# Redesigning a minibinder against a Helicobacter pylori DNA methyltransferase

A site built from a β-strand, loops and short helices poses a double chemical problem: a partner must satisfy backbone hydrogen bonds while fitting among aromatic, aliphatic and charged side chains. Here that site belongs to an adenine-specific DNA methyltransferase from Helicobacter pylori, and the partner is a 72-residue minibinder.

Target sequence, possibly a single domain: MPQLNKLFPNNINQFIEPFVGGGSVFLNTKAKRYLANDIDTNIINLHKTLSKFNTCELFDELSKIIIHYGLSFSFKGITAPDELKKQYIKTYYAKYNKIAYEKLRADFNSNQNNMLYLYLLLIYGFNHMIRFNSKGLFNLPVGNVDFNENVYNALKNYLDFMQQNTIIFHNNDYIDFLNHTTYLKDDYVYFDPPYLISNSEYNKLWDSDNEIA

Starting binder: MVRVRSDDGFPFYIIARPRNPDTRVVARYYRKDGDNYAVFEFIRGRRVLTITLRYNARTGKLKVVERRRRRR

However plausible, all structures and binding effects here are computed, not measured.

At the start, binder Tyr13 and Ile15 form backbone hydrogen bonds with target Asp187, Val189 and Phe191. Binder Phe12 rests against target Tyr183, Asp187 and Val189, while binder Phe40, Phe42 and Ile51 gather around target Phe191. Each candidate is made from, and compared with, the best design so far, called the incumbent.

## Candidate 1: L49Y, R67F, R69Y

With L49Y, R67F and R69Y, computed binding goes down. The binder shifts, and its residue 49 leaves target Tyr195 for Leu196 and Tyr202. Binder Phe67 meets target Tyr174 and Trp206, and binder Tyr69 meets target Asp207, where the arginines made little contact. Binder Phe40 loses target Phe191. The new aromatic contacts apparently fail to repay the rearrangement.

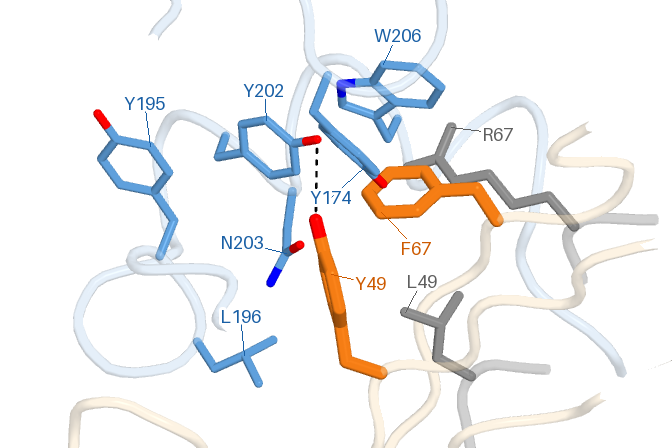
R67F and L49Y near target Tyr174, Tyr195, Leu196, Tyr202 and Trp206, with old side chains gray, new ones orange and target residues blue. Throughout, dashed lines are the polar contacts of just the one model drawn; the text goes by what most predictions agree on, which may be fewer bonds.

## Candidate 2: A16L, R17V, R19H

The combination of A16L, R17V and R19H is predicted to be harmful. Binder Leu16 gains contact with target Phe191 as binder Phe40 loses it, and binder Val17 stays against target Tyr190. Binder His19 offers target Asp192 a hydrogen bond in place of arginine's salt bridge and no longer reaches target Ile197. Losing that charge pair is a plausible cost, though it is not isolated.

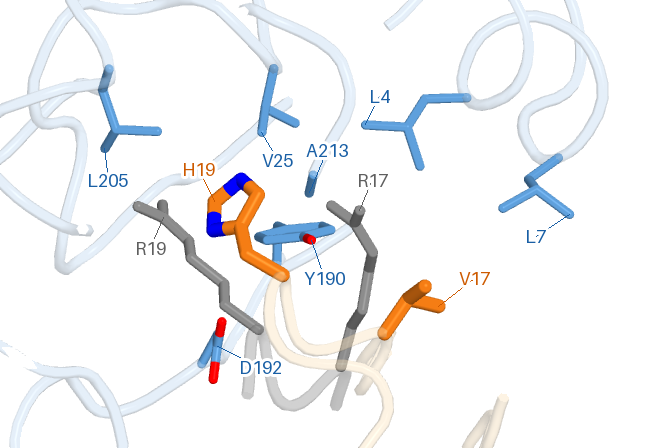
R19H and R17V, with target residues including Tyr190, Asp192 and Leu205.

## Candidate 3: I14L

I14L leaves computed binding about the same, and the incumbent stays. Leucine touches target Val189 as isoleucine does, suggesting that either hydrophobic shape suits this neighbor. Binder Phe40 again loses target Phe191, so that loss alone probably does not explain the earlier declines.

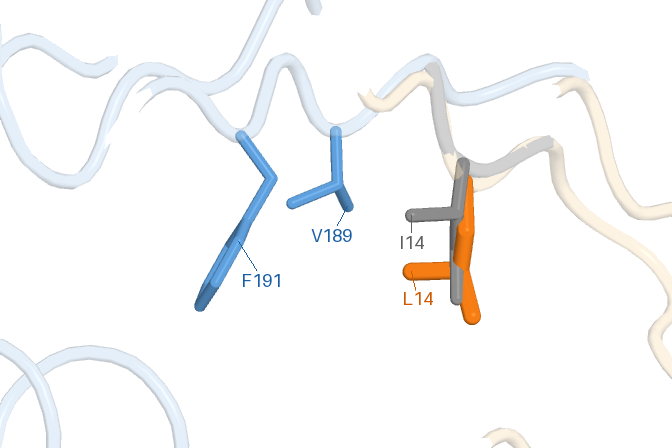
I14L beside target Val189 and Phe191.

## Candidate 4: L49R, L62W, V64Y, R69F

Together, L49R, L62W, V64Y and R69F are computed to be strongly unfavorable. Binder residue 62 leaves target Tyr183 for Leu178 and Asn179, binder residue 64 loses target Tyr174, and binder residue 49 trades target Tyr195 for Leu196. The new Phe69 finds no lasting partner, and binder Phe42 separates from target Phe191. Larger side chains replacing compact hydrophobic ones may be what displaces the binder.

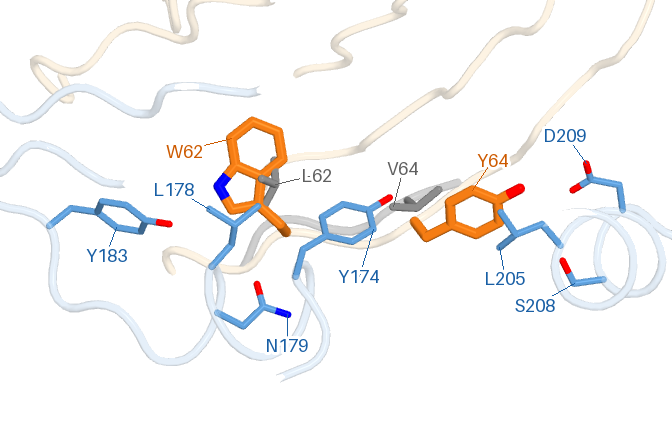
V64Y and L62W near target Tyr174, Leu178, Asn179 and Tyr183, with the old binder superposed on the new pose.

## Candidate 5: F12H, R17I, L53R

F12H, R17I and L53R are predicted to diminish binding sharply. The binder cannot be placed reliably, so there are no new contacts to interpret. Histidine may be too polar to replace binder Phe12 against target Tyr183 and Val189, or binder Arg53 may bring charge too near target Phe191. Both ideas are conjecture.

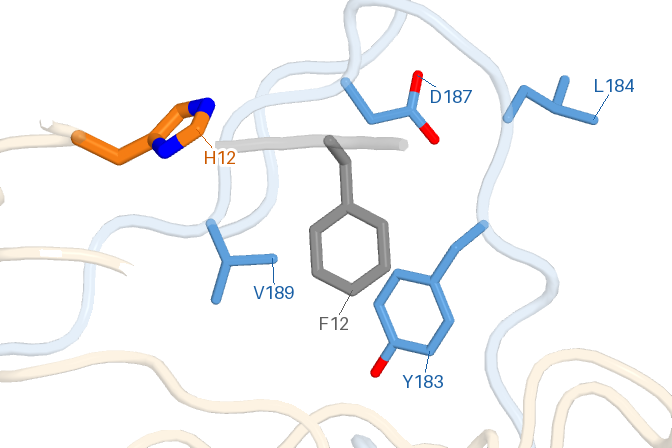
F12H near target Tyr183, Asp187 and Val189, with the variant superposed on the earlier pose.

## Candidate 6: Y13W, I15Q, N20R

Y13W, I15Q and N20R are predicted to be harmless but bring no gain, and are not kept. Binder Trp13 adds target Pro9, and binder Arg20 reaches target Asn210. Binder Gln15 gives up target Phe8 but hydrogen-bonds to target Tyr188. Although the binder moves, its positions 13 and 15 retain their backbone pairing, which may explain the tolerance.

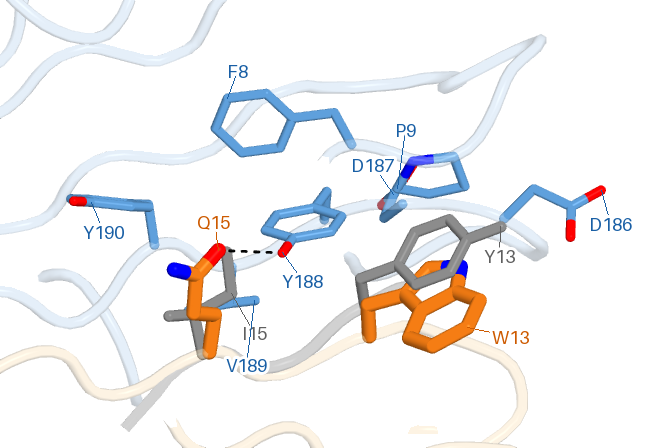
I15Q and Y13W among target Phe8, Pro9, Tyr188 and Tyr190.

## Candidate 7: Y13I, A16S, L49A, L62A

The candidate carrying Y13I, A16S, L49A and L62A is inferior by the score. Binder Ile13 preserves the strand pairing, and binder Ser16 hydrogen-bonds to the backbone of target Phe191. In a shifted pose, binder Ala49 exchanges target Tyr195 for Leu196 and Trp206, while binder Ala62 still touches target Tyr183. Shortening both leucines probably buries less hydrophobic surface, which a new salt bridge from binder Arg69 to target Asp207 seems not to offset.

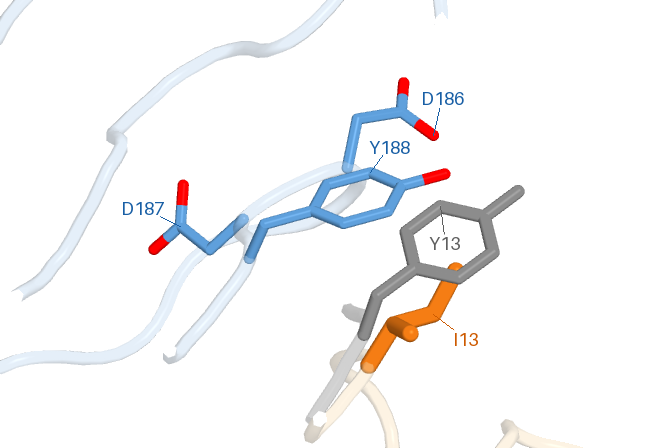
Y13I beside target Asp186, Asp187 and Tyr188.

## Candidate 8: Y13S, R17D, L49Y

After Y13S, R17D and L49Y, computed binding is essentially unchanged, so the starting design remains the incumbent. Even serine maintains the backbone bonds of binder position 13. Binder Asp17 hydrogen-bonds to target Tyr190 and pairs with the backbone of target Phe191, while binder residue 49 moves from target Tyr195 to Ile197. Gains and losses may cancel.

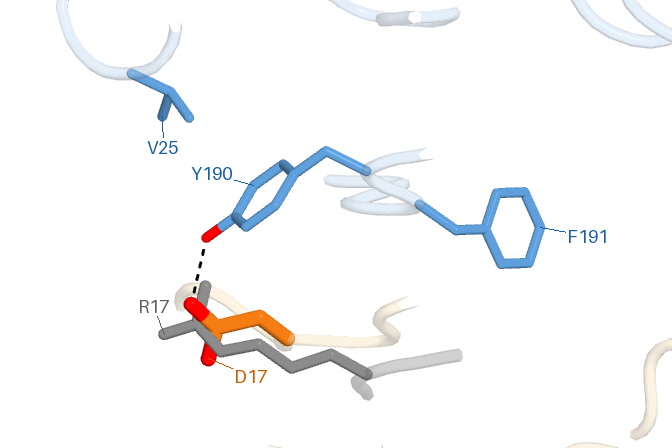
R17D with target Val25, Tyr190 and Phe191.

## Candidate 9: F42W, K61R, R69F

F42W, K61R and R69F are predicted to boost binding, and all three enter the incumbent. Binder Trp42 keeps target Phe191 and Pro193 and extends its larger ring to Leu196. Binder Phe69 lies against target Leu205, Trp206 and Asp209, whereas arginine only grazed target Tyr195. Binder Arg61 has no stable partner, and binder Arg19 gains a hydrogen bond to the backbone of target Asp192. Broader nonpolar contact is a reasonable explanation, but no single substitution can be credited.

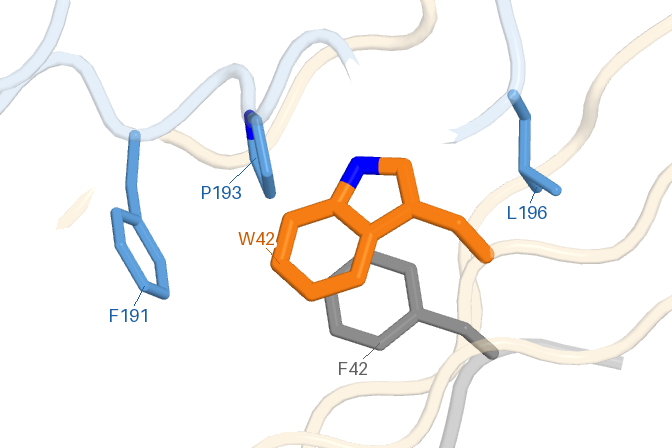
F42W against target Phe191, Pro193 and Leu196.

## Candidate 10: F12P, Y13R, I15Q

F12P, Y13R and I15Q are computed to be unfavorable. As the binder shifts, its Pro12 loses contact with target Asp187, and its Arg13 loses the backbone bond to that residue. Binder Gln15 hydrogen-bonds to target Tyr188 but releases Phe8 and Tyr190. A new salt bridge from binder Arg19 to target Glu17 does not rescue the design. Since candidate 6 tolerates Gln15, disturbed pairing at the strand's start is the likelier cause.

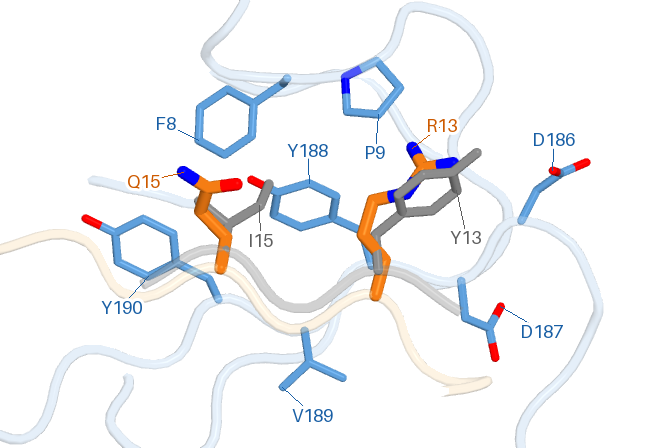
I15Q and Y13R among target Phe8, Pro9, Asp187, Tyr188 and Tyr190.

## Candidate 11: I51L

I51L alone is predicted to diminish binding. In the incumbent, binder Ile51 spans target Tyr174 and Phe191, but leucine keeps only Phe191. The pose changes, and binder Phe69 loses target Trp206. Because the two side chains are isomers, the cost probably reflects shape, with isoleucine's β-branch fitting better between the rings.

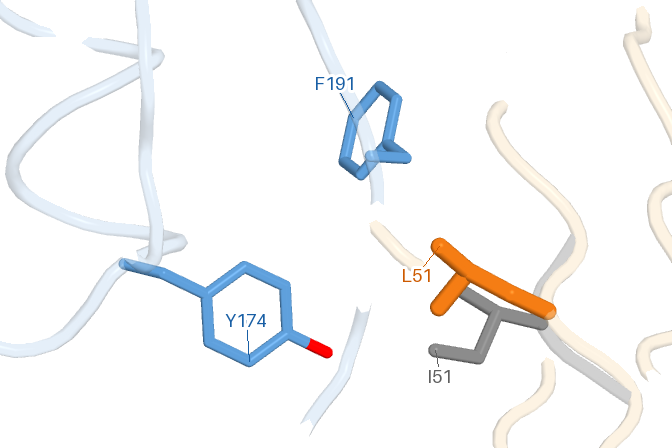
I51L near target Tyr174 and Phe191, with the old binder superposed on the new pose.

## Candidate 12: W42F, R47L, L49H

W42F, R47L and L49H are computed to be neutral together and are not adopted. Binder Phe42 reaches the same target residues as tryptophan, so the larger ring seems unnecessary for those contacts. Binder residue 47 trades a hydrogen bond with target Asn199 for nonpolar contact with Tyr202. Binder His49 merely brushes target Leu196, giving up leucine's contacts with Pro193 and Tyr195. Opposing effects could be hidden here.

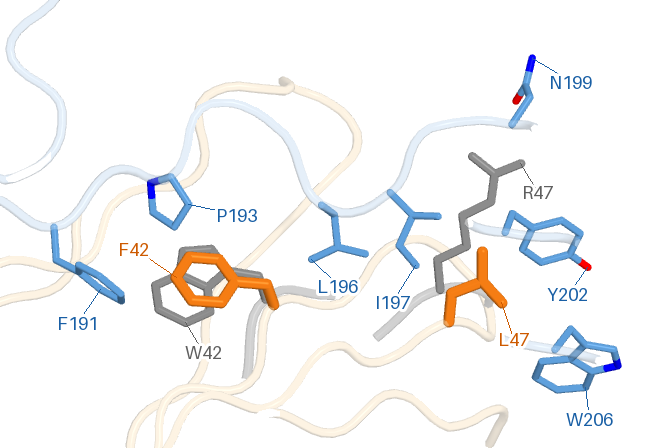
W42F and R47L near target Phe191, Pro193, Leu196, Asn199 and Tyr202.

## Candidate 13: L49H

L49H alone is predicted to be helpful and joins the incumbent. The binder repositions, and its His49 leaves target Pro193 and Tyr195 to lie against Leu196 and hydrogen-bond to that residue's backbone. Leucine's side chain cannot make this bond, which may account for the gain. The bond is absent in candidate 12, suggesting that it depends on neighboring residues.

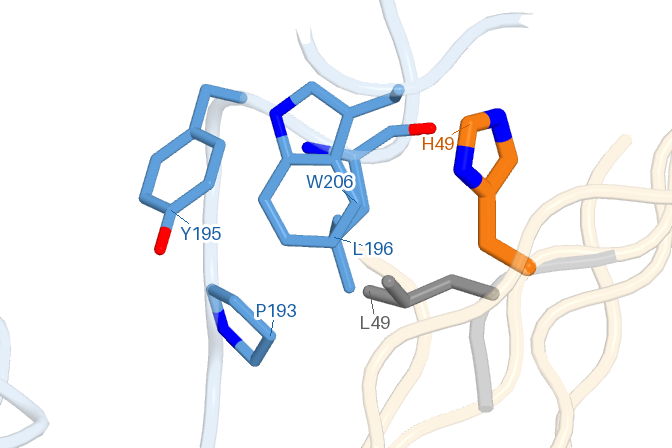
L49H beside target Pro193, Tyr195, Leu196 and Trp206.

## Candidate 14: Y13F, R17A, H49L, R67E

With Y13F, R17A, H49L and R67E, computed binding goes up, making this the incumbent. Binder Phe13 and Ala17 preserve the backbone pairing, though alanine forfeits a hydrogen bond to target Tyr190. The restored Leu49 loses histidine's hydrogen bond but covers target Pro193, Tyr195 and Leu196. Binder residue 67 leaves target Ile175 and Trp206 to hydrogen-bond with Tyr174, whose hydroxyl is a natural partner for a carboxylate.

In the adjusted pose, binder Arg19 gains target Tyr202 and Leu205, and binder Arg44 bonds to the backbone of target Leu196, perhaps taking over histidine's role. The benefit belongs to the set as a whole.

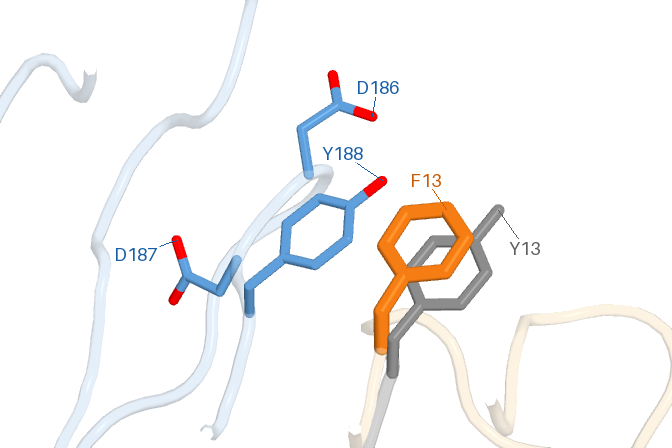
Y13F beside target Asp186, Asp187 and Tyr188.

## Candidate 15: R3I, F12N, N20L

R3I, F12N and N20L give a candidate that is inferior by the score. Binder Ile3 largely withdraws from target Leu7, while binder Leu20 gains target Ile197. Binder Asn12 leaves target Tyr183 and takes over the backbone pairing with Val189, and binder Phe13 loses its bonds to target Asp187 and Val189. The strand appears to slip out of register, possibly because the ring at binder position 12 is gone.

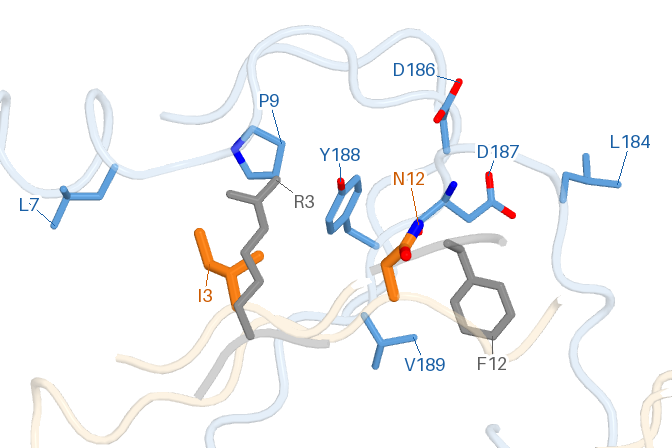
F12N and R3I near target Leu7, Asp187, Tyr188 and Val189.

## Candidate 16: F12N, T23V, E66R

F12N, T23V and E66R are predicted to be harmful. Two unengaged binder positions find partners: Val23 touches target Leu196, and Arg66 forms a salt bridge with target Asp209. However, binder Asn12 only skims target Tyr188, and the shifted binder loses backbone pairing with target Asp187 and Phe191. The peripheral gains seem unable to compensate for a loosened strand.

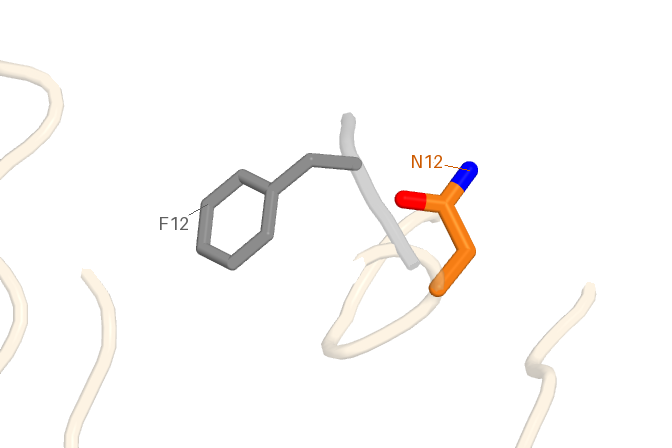
F12N, with the old binder superposed on the new pose and no target residue near enough to draw.

## Candidate 17: L49V, L53A, L62A

With L49V, L53A and L62A, computed binding goes down steeply. Binder Val49 and Ala62 keep their target neighbors, but binder Ala53 no longer reaches target Phe191. Elsewhere, binder Phe12 loses target Val189, binder Ile15 loses target Tyr190, and binder Ala17 loses its backbone bond to target Phe191. The leucines may support the pairing strand as well as bury target surface, though their separate roles are unresolved.

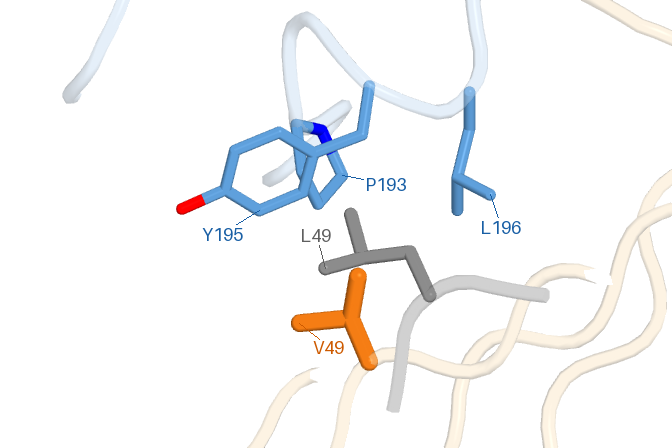
L49V against target Pro193, Tyr195 and Leu196.

## Candidate 18: F12N

F12N alone is computed to be unfavorable, and the incumbent stands. Phenylalanine's contacts with target Tyr183, Asp187 and Val189 give way to a faint touch on Tyr188. The binder moves, its Phe13 loses the backbone bond to target Asp187, and its Ile15 and Ala17 leave target Tyr190. This supports an anchoring role for binder Phe12 and suggests that F12N contributes to the declines of candidates 15 and 16.

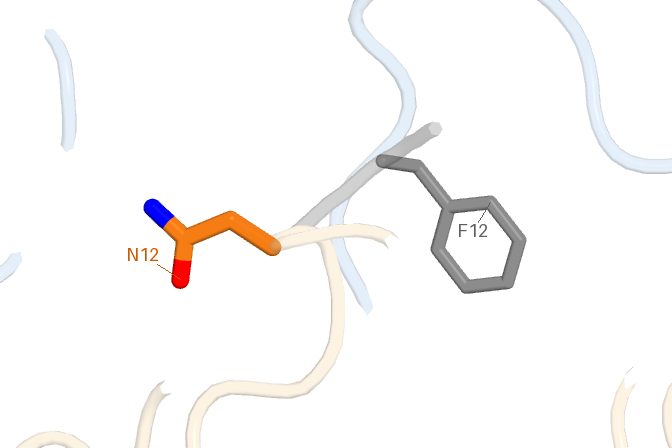
F12N, with the old binder overlaid on the new pose and no target residue within drawing range.

## The resulting design and what the target wants

Candidate 14 is the best design overall, with a confidently modelled interface and far better predicted binding than the start. It carries Y13F, R17A, F42W, K61R, R67E and R69F, with position 49 back to leucine.

Final binder: MVRVRSDDGFPFFIIAAPRNPDTRVVARYYRKDGDNYAVFEWIRGRRVLTITLRYNARTGRLKVVEERFRRR

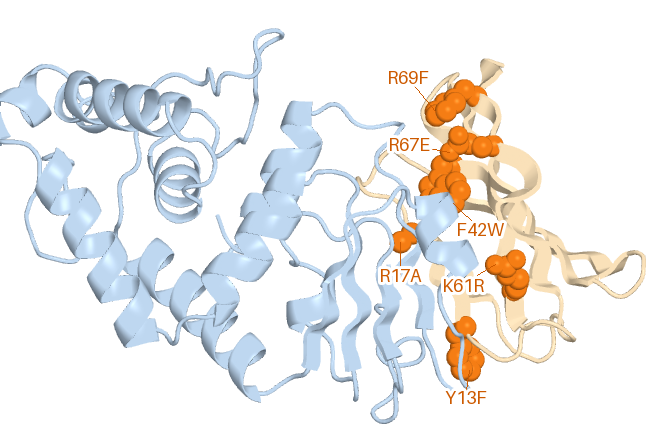
The whole final complex, with the target pale blue, the binder pale orange and side chains that differ from the start as orange spheres.

The predictions favor a binder strand whose positions 13, 15 and 17 pair with the backbone of target Asp187, Val189 and Phe191. Side chains along this strand can vary, apparently provided the pairing survives. Binder position 12 is more demanding: phenylalanine is favored against target Tyr183 and Val189, and every candidate replacing it fares worse, although only asparagine is tested alone.

Around target Phe191 and the following loop, the predictions favor an aromatic residue at binder position 42, isoleucine over leucine at 51, and either leucine or a hydrogen-bonding histidine at 49. Evidence from combined substitutions also supports keeping binder Leu53 and Leu62, binder Arg19 opposite target Asp192, and binder Glu67 beside target Tyr174.

The changes to avoid, by these predictions, are removing the ring at binder position 12, trimming several interface leucines together, and crowding binder positions 62 and 64 with large aromatics. New peripheral contacts, even salt bridges, are not expected to make up for disrupted strand pairing or thinner hydrophobic packing.